# An antibody Fv at the aromatic pocket of an FKBP domain

A tryptophan sits among phenylalanines and tyrosines in a pocket of the FKBP-type PPIase domain of the 39 kDa FK506-binding nuclear protein from Drosophila melanogaster. Beside the pocket runs a lysine-rich stretch of chain, so a binder here meets oily and charged surfaces side by side.

Target sequence: GKRVSVYYIGRLQSNNKTFDSLLKGKPFKFALGGGEVIKGWDVGVAGMKVGGKRVITCPPHMAYGARGAPPKIGPNSTLVFEVELKAVH

Starting antibody Fv: VH: QVQLVQSGAEVKKPGASVKVSCKASGYNIINDVINWMRQAPGQGLEWMGWIDVKLREITYADKFQGRVTFTLDTSISTAYMELSRLRSDDTAVYYCARENQSSPVDGFDYWGQGTLVTVSS VL: DVVMTQSPLSLPVTLGQPASISCRSSQSLFRIIRGTYLHWYLQKPGQSPQLLIYLVSKRASGVPDRFSGSGSGTDFTLKISRVEAEDVGVYYCMQDTFEKATFGQGTKLEIK

Predicted starting complex, target first:
Amino acid sequence: GKRVSVYYIGRLQSNNKTFDSLLKGKPFKFALGGGEVIKGWDVGVAGMKVGGKRVITCPPHMAYGARGAPPKIGPNSTLVFEVELKAVH
Amino acid sequence: QVQLVQSGAEVKKPGASVKVSCKASGYNIINDVINWMRQAPGQGLEWMGWIDVKLREITYADKFQGRVTFTLDTSISTAYMELSRLRSDDTAVYYCARENQSSPVDGFDYWGQGTLVTVSS
Amino acid sequence: DVVMTQSPLSLPVTLGQPASISCRSSQSLFRIIRGTYLHWYLQKPGQSPQLLIYLVSKRASGVPDRFSGSGSGTDFTLKISRVEAEDVGVYYCMQDTFEKATFGQGTKLEIK
Repeated sequence: GKRVSVYYIGRLQSNNKTFDSLLKGKPFKFALGGGEVIKGWDVGVAGMKVGGKRVITCPPHMAYGARGAPPKIGPNSTLVFEVELKAVH
Repeated sequence: QVQLVQSGAEVKKPGASVKVSCKASGYNIINDVINWMRQAPGQGLEWMGWIDVKLREITYADKFQGRVTFTLDTSISTAYMELSRLRSDDTAVYYCARENQSSPVDGFDYWGQGTLVTVSS
Repeated sequence: DVVMTQSPLSLPVTLGQPASISCRSSQSLFRIIRGTYLHWYLQKPGQSPQLLIYLVSKRASGVPDRFSGSGSGTDFTLKISRVEAEDVGVYYCMQDTFEKATFGQGTKLEIK
């Protein structure tokens, strides 16, 4: 329920290409468990400690499914994230 | 009740420094990112940078890198911006504004009243 | 640096008529995970700026529903469905999608 702030790198599992990253500047904040992010994040970030890093592999049904997120994420893509929890607010 | 109160107007000579304070009241500043902007007479807003209070992380706009310093005194819920080697074109109203990290709102939801800094010989 | 370009820079409007302000960025503000951090502020005469719209289209607290924001990528629009006297001031778009924030030049809205 609390808002958290993270840094991240997101890559396609299929070719290891980065489709989005945030490693510097203002971290990304979202309500954990609030459906503001893909399901894989709401599940995978839960229980992290501040300063912790976690690799989260999100199969399509926990990410963008058959539709993807064009242009960078095609249909039925498995995504691999490295997420660093910077703060809990 | 949430309020950012800035220090009073200042008149400075070229080459001097100025330090503007921004005091938060009515809440705990710990979850704020404090942004600094300035506005020259008759001109638009210009972002100078930000400081994340909890993380103690700072980003300065390129134009001000090397001349501006952001600091904090969290015991009195106050952020500071110091601009050195002042020039006449630094004459402006300086604003602080917050972005609260525990809020679903993004962007600068509360702004200080502004501090006029006049640089003249 | 991401350059934000507003048009028009001066916008005289008859009371009760609609108004539209354009904001264009020099590069796409689309981020798949983080989203698009494009915001609009109003600075009324003699006042500090106030947040109107955040994240492209969300109204800040207390902002009337005659204000709406839209857009994606590089092109964004603020619309006022019926201009009222209290809407006079300078409107700024601002992005902080990346590491550093930038403002547009401002659009001065005034009643003619």

All structures and outcomes described here are computed predictions, plausible but unverified by measurement. Binder residues carry the label HC (heavy chain) or LC (light chain), and unlabelled residues belong to the target. Numbering is sequential along each chain and follows no antibody scheme.

In the starting design, CDR-L1 places LC I33 in the pocket against W41, flanked by LC I32 and LC R34. CDR-H3 runs alongside K29 and H89, while acidic side chains from the two chains meet K24, K26, K29 and K86. Each round alters the running best and is judged against it.

## CDR-H3 and CDR-L3 around target K26

Round 1 makes the swap HC Q101M in CDR-H3, where the glutamine rests against H89. The binder bearing it is predicted to slightly outperform the starting design, and becomes the running best. Methionine keeps the H89 contact and also reaches K26 and K29. Elsewhere, HC E99 gains a salt bridge to K29 and HC K54 loses its hydrogen bond to H89. Lysine is mostly hydrocarbon below its charged tip, which probably suits a flexible, nonpolar neighbour.

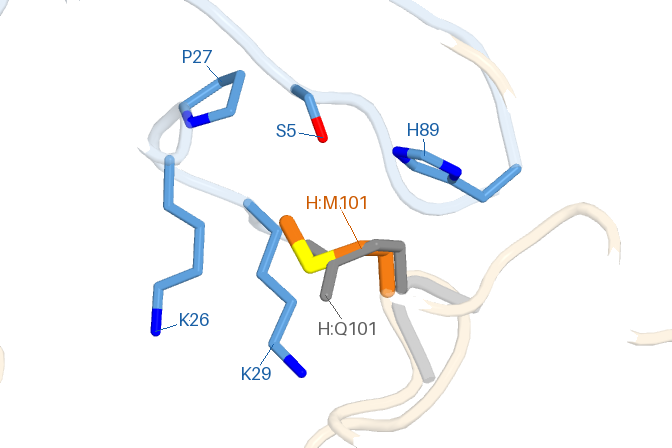
HC Q101M, with the old side chain in gray, the new one in orange, and target residues including K26, K29 and H89 in blue. Dashes in these pictures mark polar contacts in a single prediction; the text goes by what most predictions agree on, which may be fewer bonds.

Round 2 shortens a nearby acid with HC E99D. The glutamate lies against K26 and forms salt bridges with K26 and K29. With aspartate in place, the target is engaged slightly better in the model, and the swap is kept. Aspartate holds K26 but gives up K29, while HC D106 picks up a bridge to K26. The shorter side chain may position its charge with less loss of freedom.

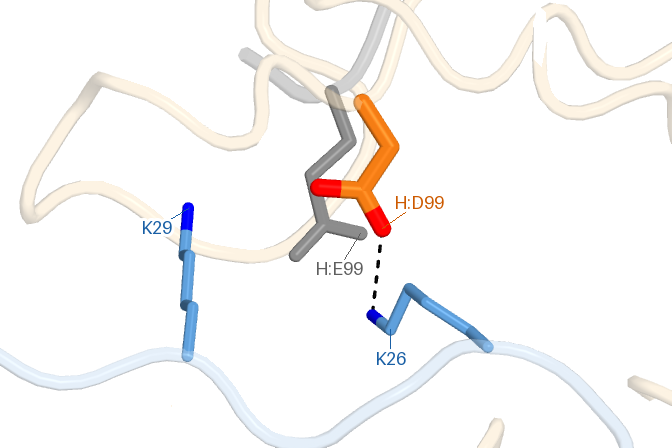
HC E99D beside target K26 and K29.

Round 3 introduces LC A101Y in CDR-L3, where alanine makes no lasting contact with the target. Per the model, binding moves slightly upward, and the tyrosine is carried forward. Its ring only grazes K26, and the bridge from HC D106 to K26 disappears. These contacts do not explain the gain.

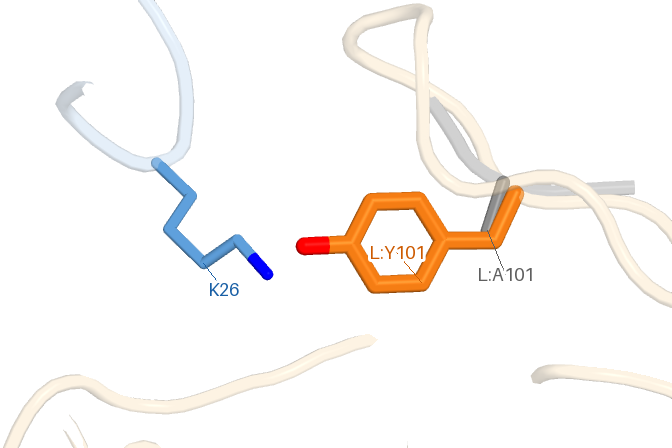
LC A101Y near target K26.

## CDR-L1 at the pocket and its rim

Round 4 exchanges one base for another with LC R31K. In the running best, the arginine leans on D20 at the pocket's rim. If tested, the variant should come out level, so arginine stays. Lysine hardly reaches D20, while LC R34 gains a salt bridge to D20 and a hydrogen bond to the S21 backbone, which may compensate.

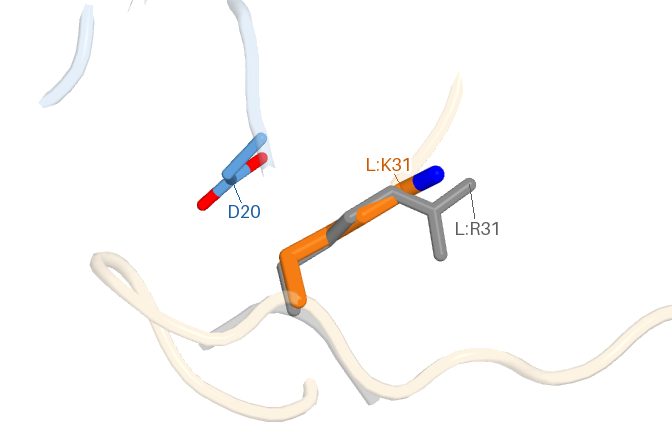
LC R31K beside target D20.

Round 5 moves into the pocket with LC I33L. The isoleucine contacts Y8, F19, D20, F28, W41 and F81, and its backbone hydrogen-bonds to D20. The target is predicted to find this binder an unchanged partner, and the swap is set aside. Leucine keeps Y8, W41 and F81 and adds I38, but loses the rest. LC R31 also leaves D20, while LC R34 engages D20 and S21. The pocket seems able to seat either aliphatic shape.

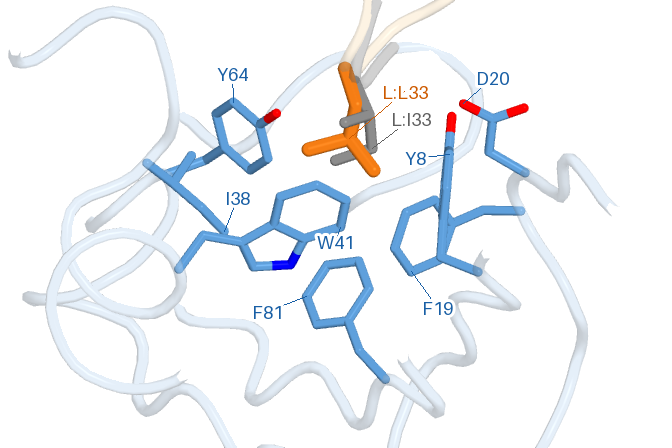
LC I33L among target Y8, F19, I38, W41 and F81.

Round 6 reverses a charge with LC R31D, replacing the arginine that touches D20. The computed effect on binding is neutral, and the running best stands. Aspartate hydrogen-bonds to Y8 but sits near the like charge of D20, and LC I33 loses its F19 contact and its backbone bond to D20. The new bond may offset those costs.

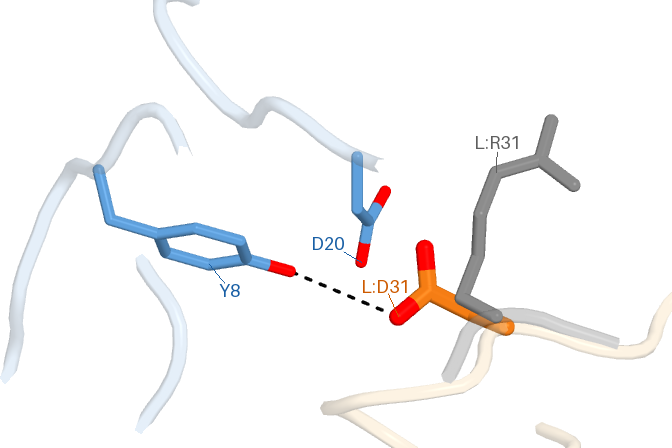
LC R31D with target Y8 and D20.

## CDR-H3 along the target's strands

Round 7 makes HC P104E, removing a proline that rests against R3. The binder bearing it is predicted to perform like the running best, and proline remains. Glutamate only brushes R3 and forms no salt bridge. Opposite charges apparently gain little here merely by being neighbours.

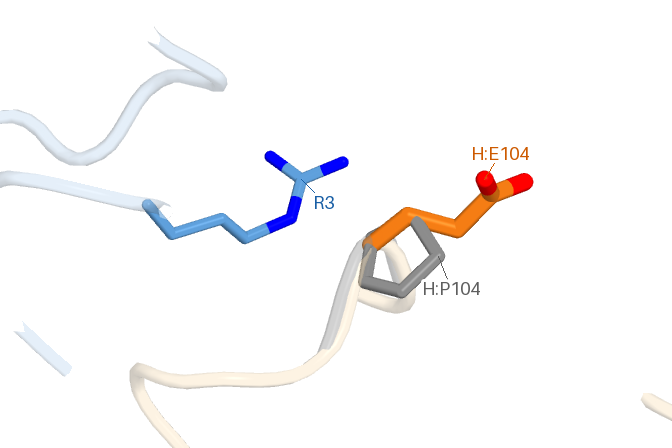
HC P104E near target R3.

Round 8 tries HC M101L, where methionine spans K26, K29 and H89. With leucine in place, modelled engagement is plainly worse than with the running best, so methionine is retained. Leucine keeps K29 and H89 but loses K26, although LC R34 gains bonds to D20 and S21. Hydrophobicity alone seems insufficient, since the shorter, branched side chain probably cannot cover the same span.

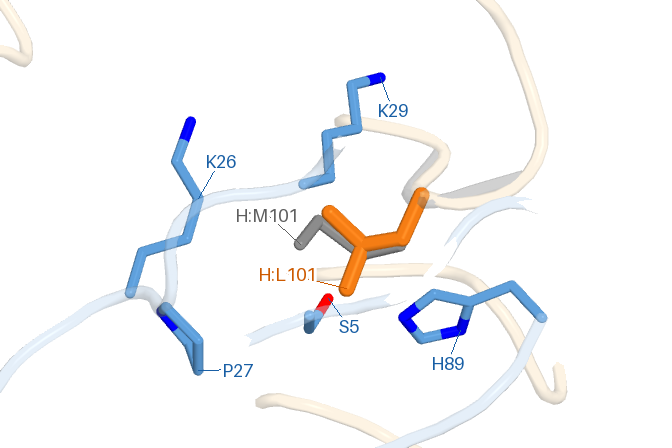
HC M101L among target K26, P27, K29 and H89.

Round 9 adds an acid with HC N100D, at an asparagine whose backbone hydrogen-bonds to K29. Predicted binding moves neither up nor down, and the swap is not kept. The backbone bond persists, and HC D106 gains a bridge to K26. A main-chain contact is probably indifferent to an exchange between side chains so alike in shape.

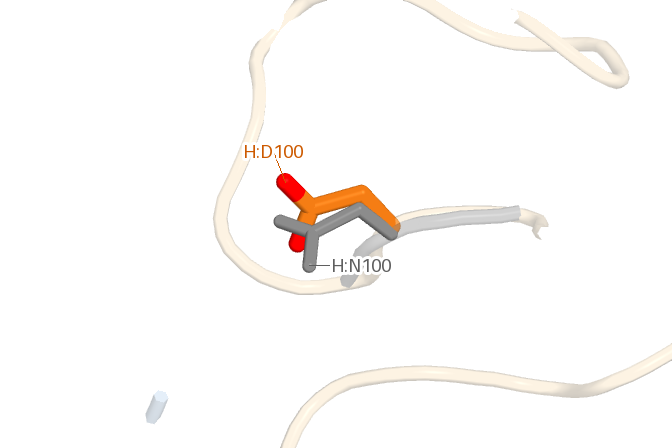
HC N100D, with no target residue close enough to be drawn.

## The light-chain loops from the pocket to target K26

Round 10 pairs LC I32N with LC R34L. The isoleucine touches F19, Y64, K72 and I73, and the arginine lies along Y8, L22 and F28. The pair is expected to come out behind the running best, and both swaps are dropped.

Asparagine keeps F19 and I73 and makes backbone bonds to D20 and Y64, while leucine loses L22. Between them, LC I33 loses F19 and its bond to D20. Elsewhere, HC L55 leaves K86, and LC R31 and HC S103 gain polar contacts. Poorer nonpolar coverage around the pocket is a likely cause, but neither swap can be blamed alone.

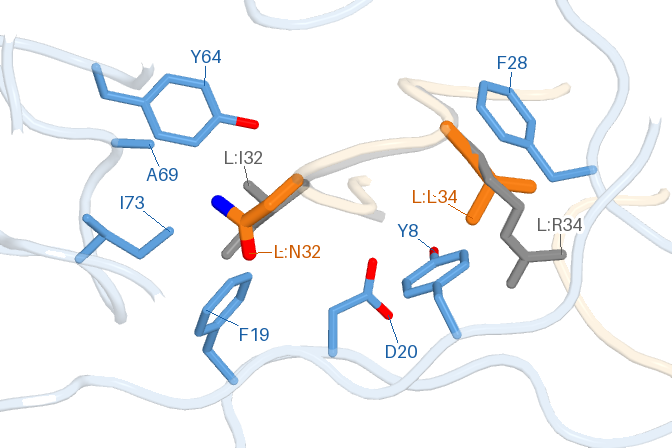
LC I32N and LC R34L with target Y8, F19, D20, F28, Y64 and I73.

Round 11 makes LC Y101Q, replacing the tyrosine that skims K26. The target is expected to find this binder neither tighter nor looser, so tyrosine stays. Glutamine has no persistent target contact. HC V33 now touches K26, HC D106 switches from K29 to K26, and LC R34 bridges to D20. The aromatic ring itself therefore seems dispensable.

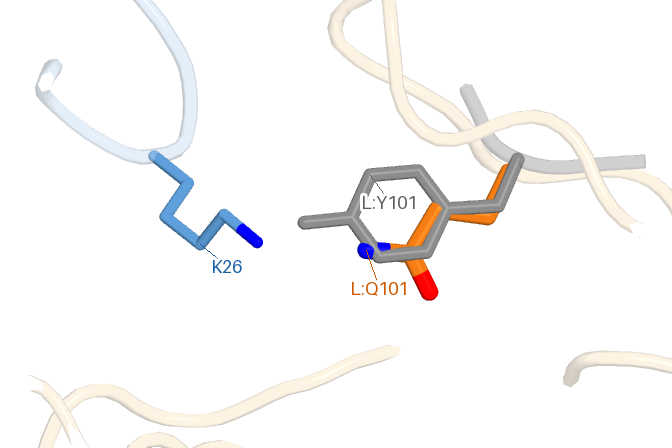
LC Y101Q near target K26.

## Target H89 and the lysine-rich stretch

Round 12 removes a hydroxyl with HC S102A, at a serine that lies against H89. No effect on binding is predicted, and the running best is unchanged. Alanine touches H89 just as serine does, which suggests that the hydroxyl contributes little.

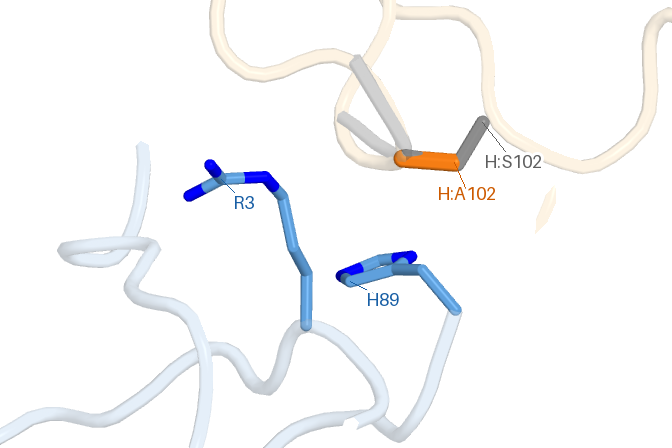
HC S102A with target R3 and H89.

Round 13 makes LC E99Y in CDR-L3, where glutamate lies along K24 and pairs with its charge. The binder bearing tyrosine is predicted to slightly underperform the running best, and is set aside. The ring still touches K24 but cannot form the salt bridge. HC M101 gains contact with P27, and HC D106 bridges to K26. Lost charge pairing, added bulk or both could account for the small cost.

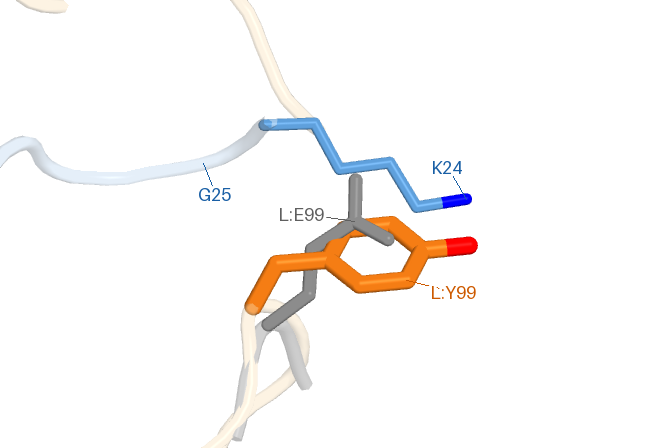
LC E99Y beside target K24 and G25.

Round 14 enlarges a CDR-L1 ring with LC Y37W, where tyrosine makes only glancing contact with K26 and F28. With tryptophan in place, the target is engaged equally well in the model, and tyrosine is retained. The indole settles against both residues, and LC R34 bonds to D20 and S21. The contacts leave unexplained why this fuller fit brings no gain.

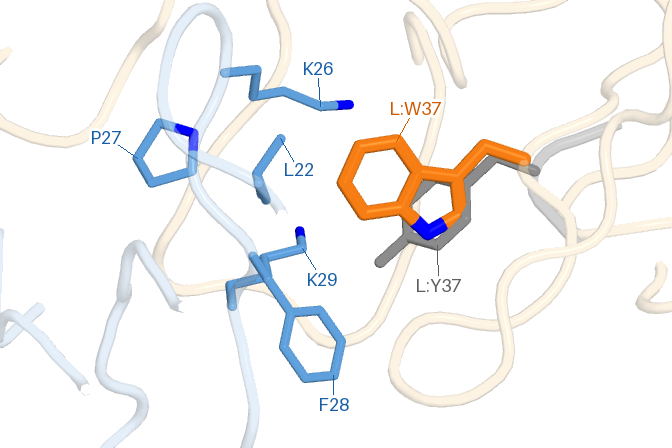
LC Y37W among target L22, K26, P27, F28 and K29.

Round 15 combines HC M101R and HC S103T. The methionine covers K26, K29 and H89, and the serine's backbone bonds to K29. Computed binding holds steady, and neither swap is adopted. Arginine covers the same residues and hydrogen-bonds to the P27 backbone, but brings positive charge close to both lysines. Threonine keeps the K29 bond and adds a backbone bond to R3, while LC R34 engages D20 and S21. Reach and added bonds may balance repulsion, though the two swaps cannot be separated.

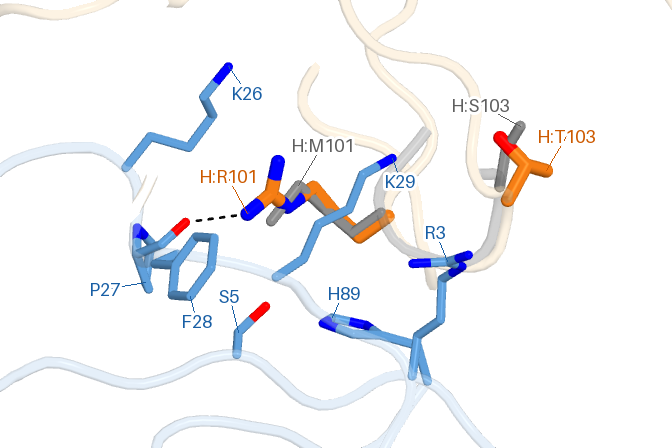
HC M101R and HC S103T with target R3, K26, P27, K29 and H89.

Round 16 introduces two tyrosines, HC N100Y and LC E99Y. The asparagine bonds to K29 through its backbone, and the glutamate pairs with K24. This variant is predicted to come out plainly behind the running best, and is discarded.

HC Y100 keeps the backbone bond, while LC Y99 touches K24 and G25 without a salt bridge. Among other shifts, HC W50 loses K26, HC D106 trades K29 for K26, and LC R31 leaves D20. Because LC E99Y alone costs only a little, HC N100Y probably adds to the penalty, at least in this pairing.

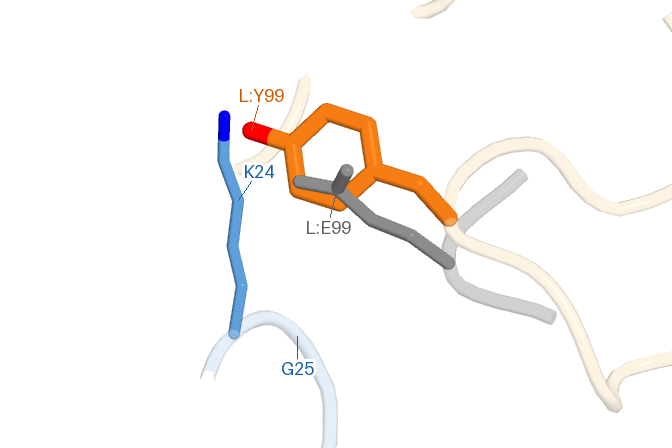
LC E99Y, one swap of the pair, with target K24 and G25.

## The polar edges at target D20, K24 and H89

Round 17 trims the arginine lying against D20 with LC R31A. The target is predicted to find this an equally tight partner, and the swap is not retained. Alanine scarcely meets D20, HC L55 leaves K86, and HC D106 shifts from K29 to K26. The long basic side chain seems to offer little net benefit at this rim.

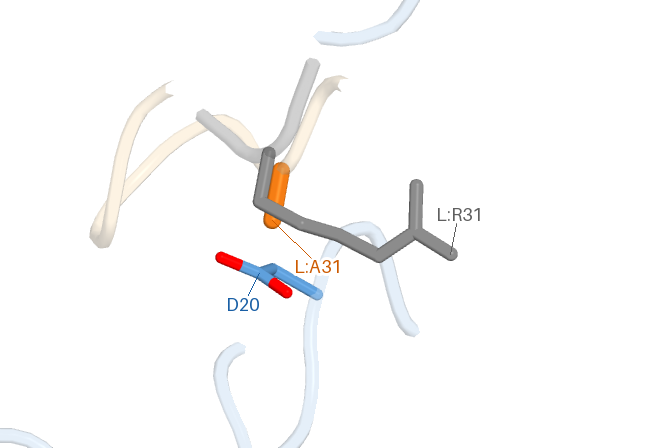
LC R31A beside target D20.

Round 18 makes LC E99T, again removing the glutamate paired with K24. The modelled effect is neutral, and glutamate stays. Threonine makes only faint contact with K24, while LC R34 gains a bridge to D20. The K24 salt bridge thus appears expendable, which points toward bulk or shape as tyrosine's drawback here.

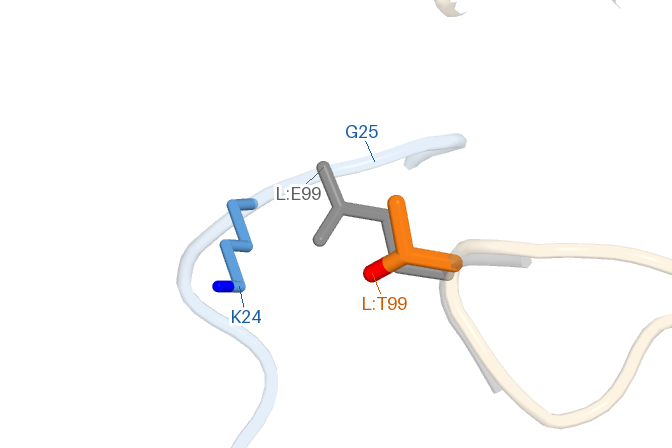
LC E99T beside target K24 and G25.

Round 19 joins HC S102A with LC R31S, replacing the serine against H89 and the arginine against D20. The binder bearing both is predicted to slightly outperform the running best, and takes its place. Alanine keeps the H89 contact, LC S31 hydrogen-bonds to D20, and LC R34 bonds to the S21 backbone. Since HC S102A alone is neutral, the gain probably comes from LC R31S or from the combination. A short hydroxyl-bearing side chain may be well placed to meet the aspartate.

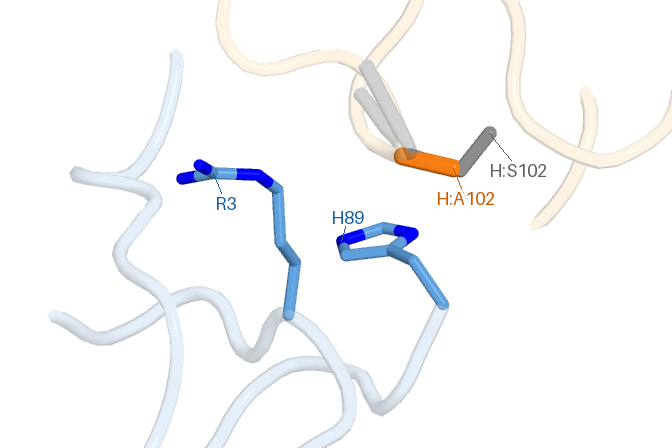
HC S102A, one swap of the pair, with target R3 and H89.

## The whole interface

The best design overall carries HC E99D, HC Q101M, HC S102A, LC R31S and LC A101Y. Each retained step is slight, yet together they give a design predicted to bind far better than the start, with a confidently modelled interface.

Final sequence: VH: QVQLVQSGAEVKKPGASVKVSCKASGYNIINDVINWMRQAPGQGLEWMGWIDVKLREITYADKFQGRVTFTLDTSISTAYMELSRLRSDDTAVYYCARDNMASPVDGFDYWGQGTLVTVSS VL: DVVMTQSPLSLPVTLGQPASISCRSSQSLFSIIRGTYLHWYLQKPGQSPQLLIYLVSKRASGVPDRFSGSGSGTDFTLKISRVEAEDVGVYYCMQDTFEKYTFGQGTKLEIK

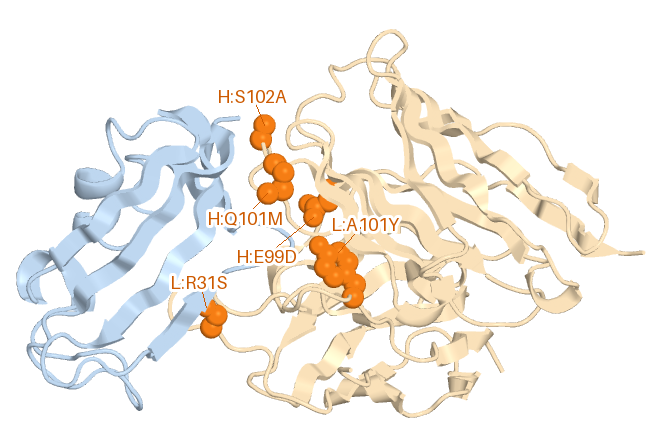
The final complex, with the target in pale blue, the binder in pale orange and the side chains that differ from the start as orange spheres.

At the aromatic pocket, the predictions favor an aliphatic side chain at LC 33, either isoleucine or leucine, against Y8, W41 and F81. They favor keeping LC I32 and LC R34 on its flanks to cover the surrounding nonpolar surface. The rim position LC 31 tolerates basic, acidic and small residues, and the best design uses a serine there to bond with D20.

Along the lysines, the predictions favor a short acid at HC 99 facing K26 and a long, flexible side chain at HC 101, with methionine spanning K26, K29 and H89. LC D96, HC D106 and the CDR-H3 backbone complete the hold on K26 and K29. A small residue suffices at HC 102, and tyrosine or glutamine serves at LC 101. HC N31, HC W50, HC K54, HC L55 and HC E57 also contact the target, though their preferences are untested.

The changes to avoid, as modelled, are leucine at HC 101, the joint replacement of LC I32 by asparagine and LC R34 by leucine, and a bulky tyrosine at LC 99, especially alongside another at HC 100. Extra acids at HC 100 or HC 104 bring no predicted gain, so on this basic surface the reach and placement of a side chain appear to matter more than added charge.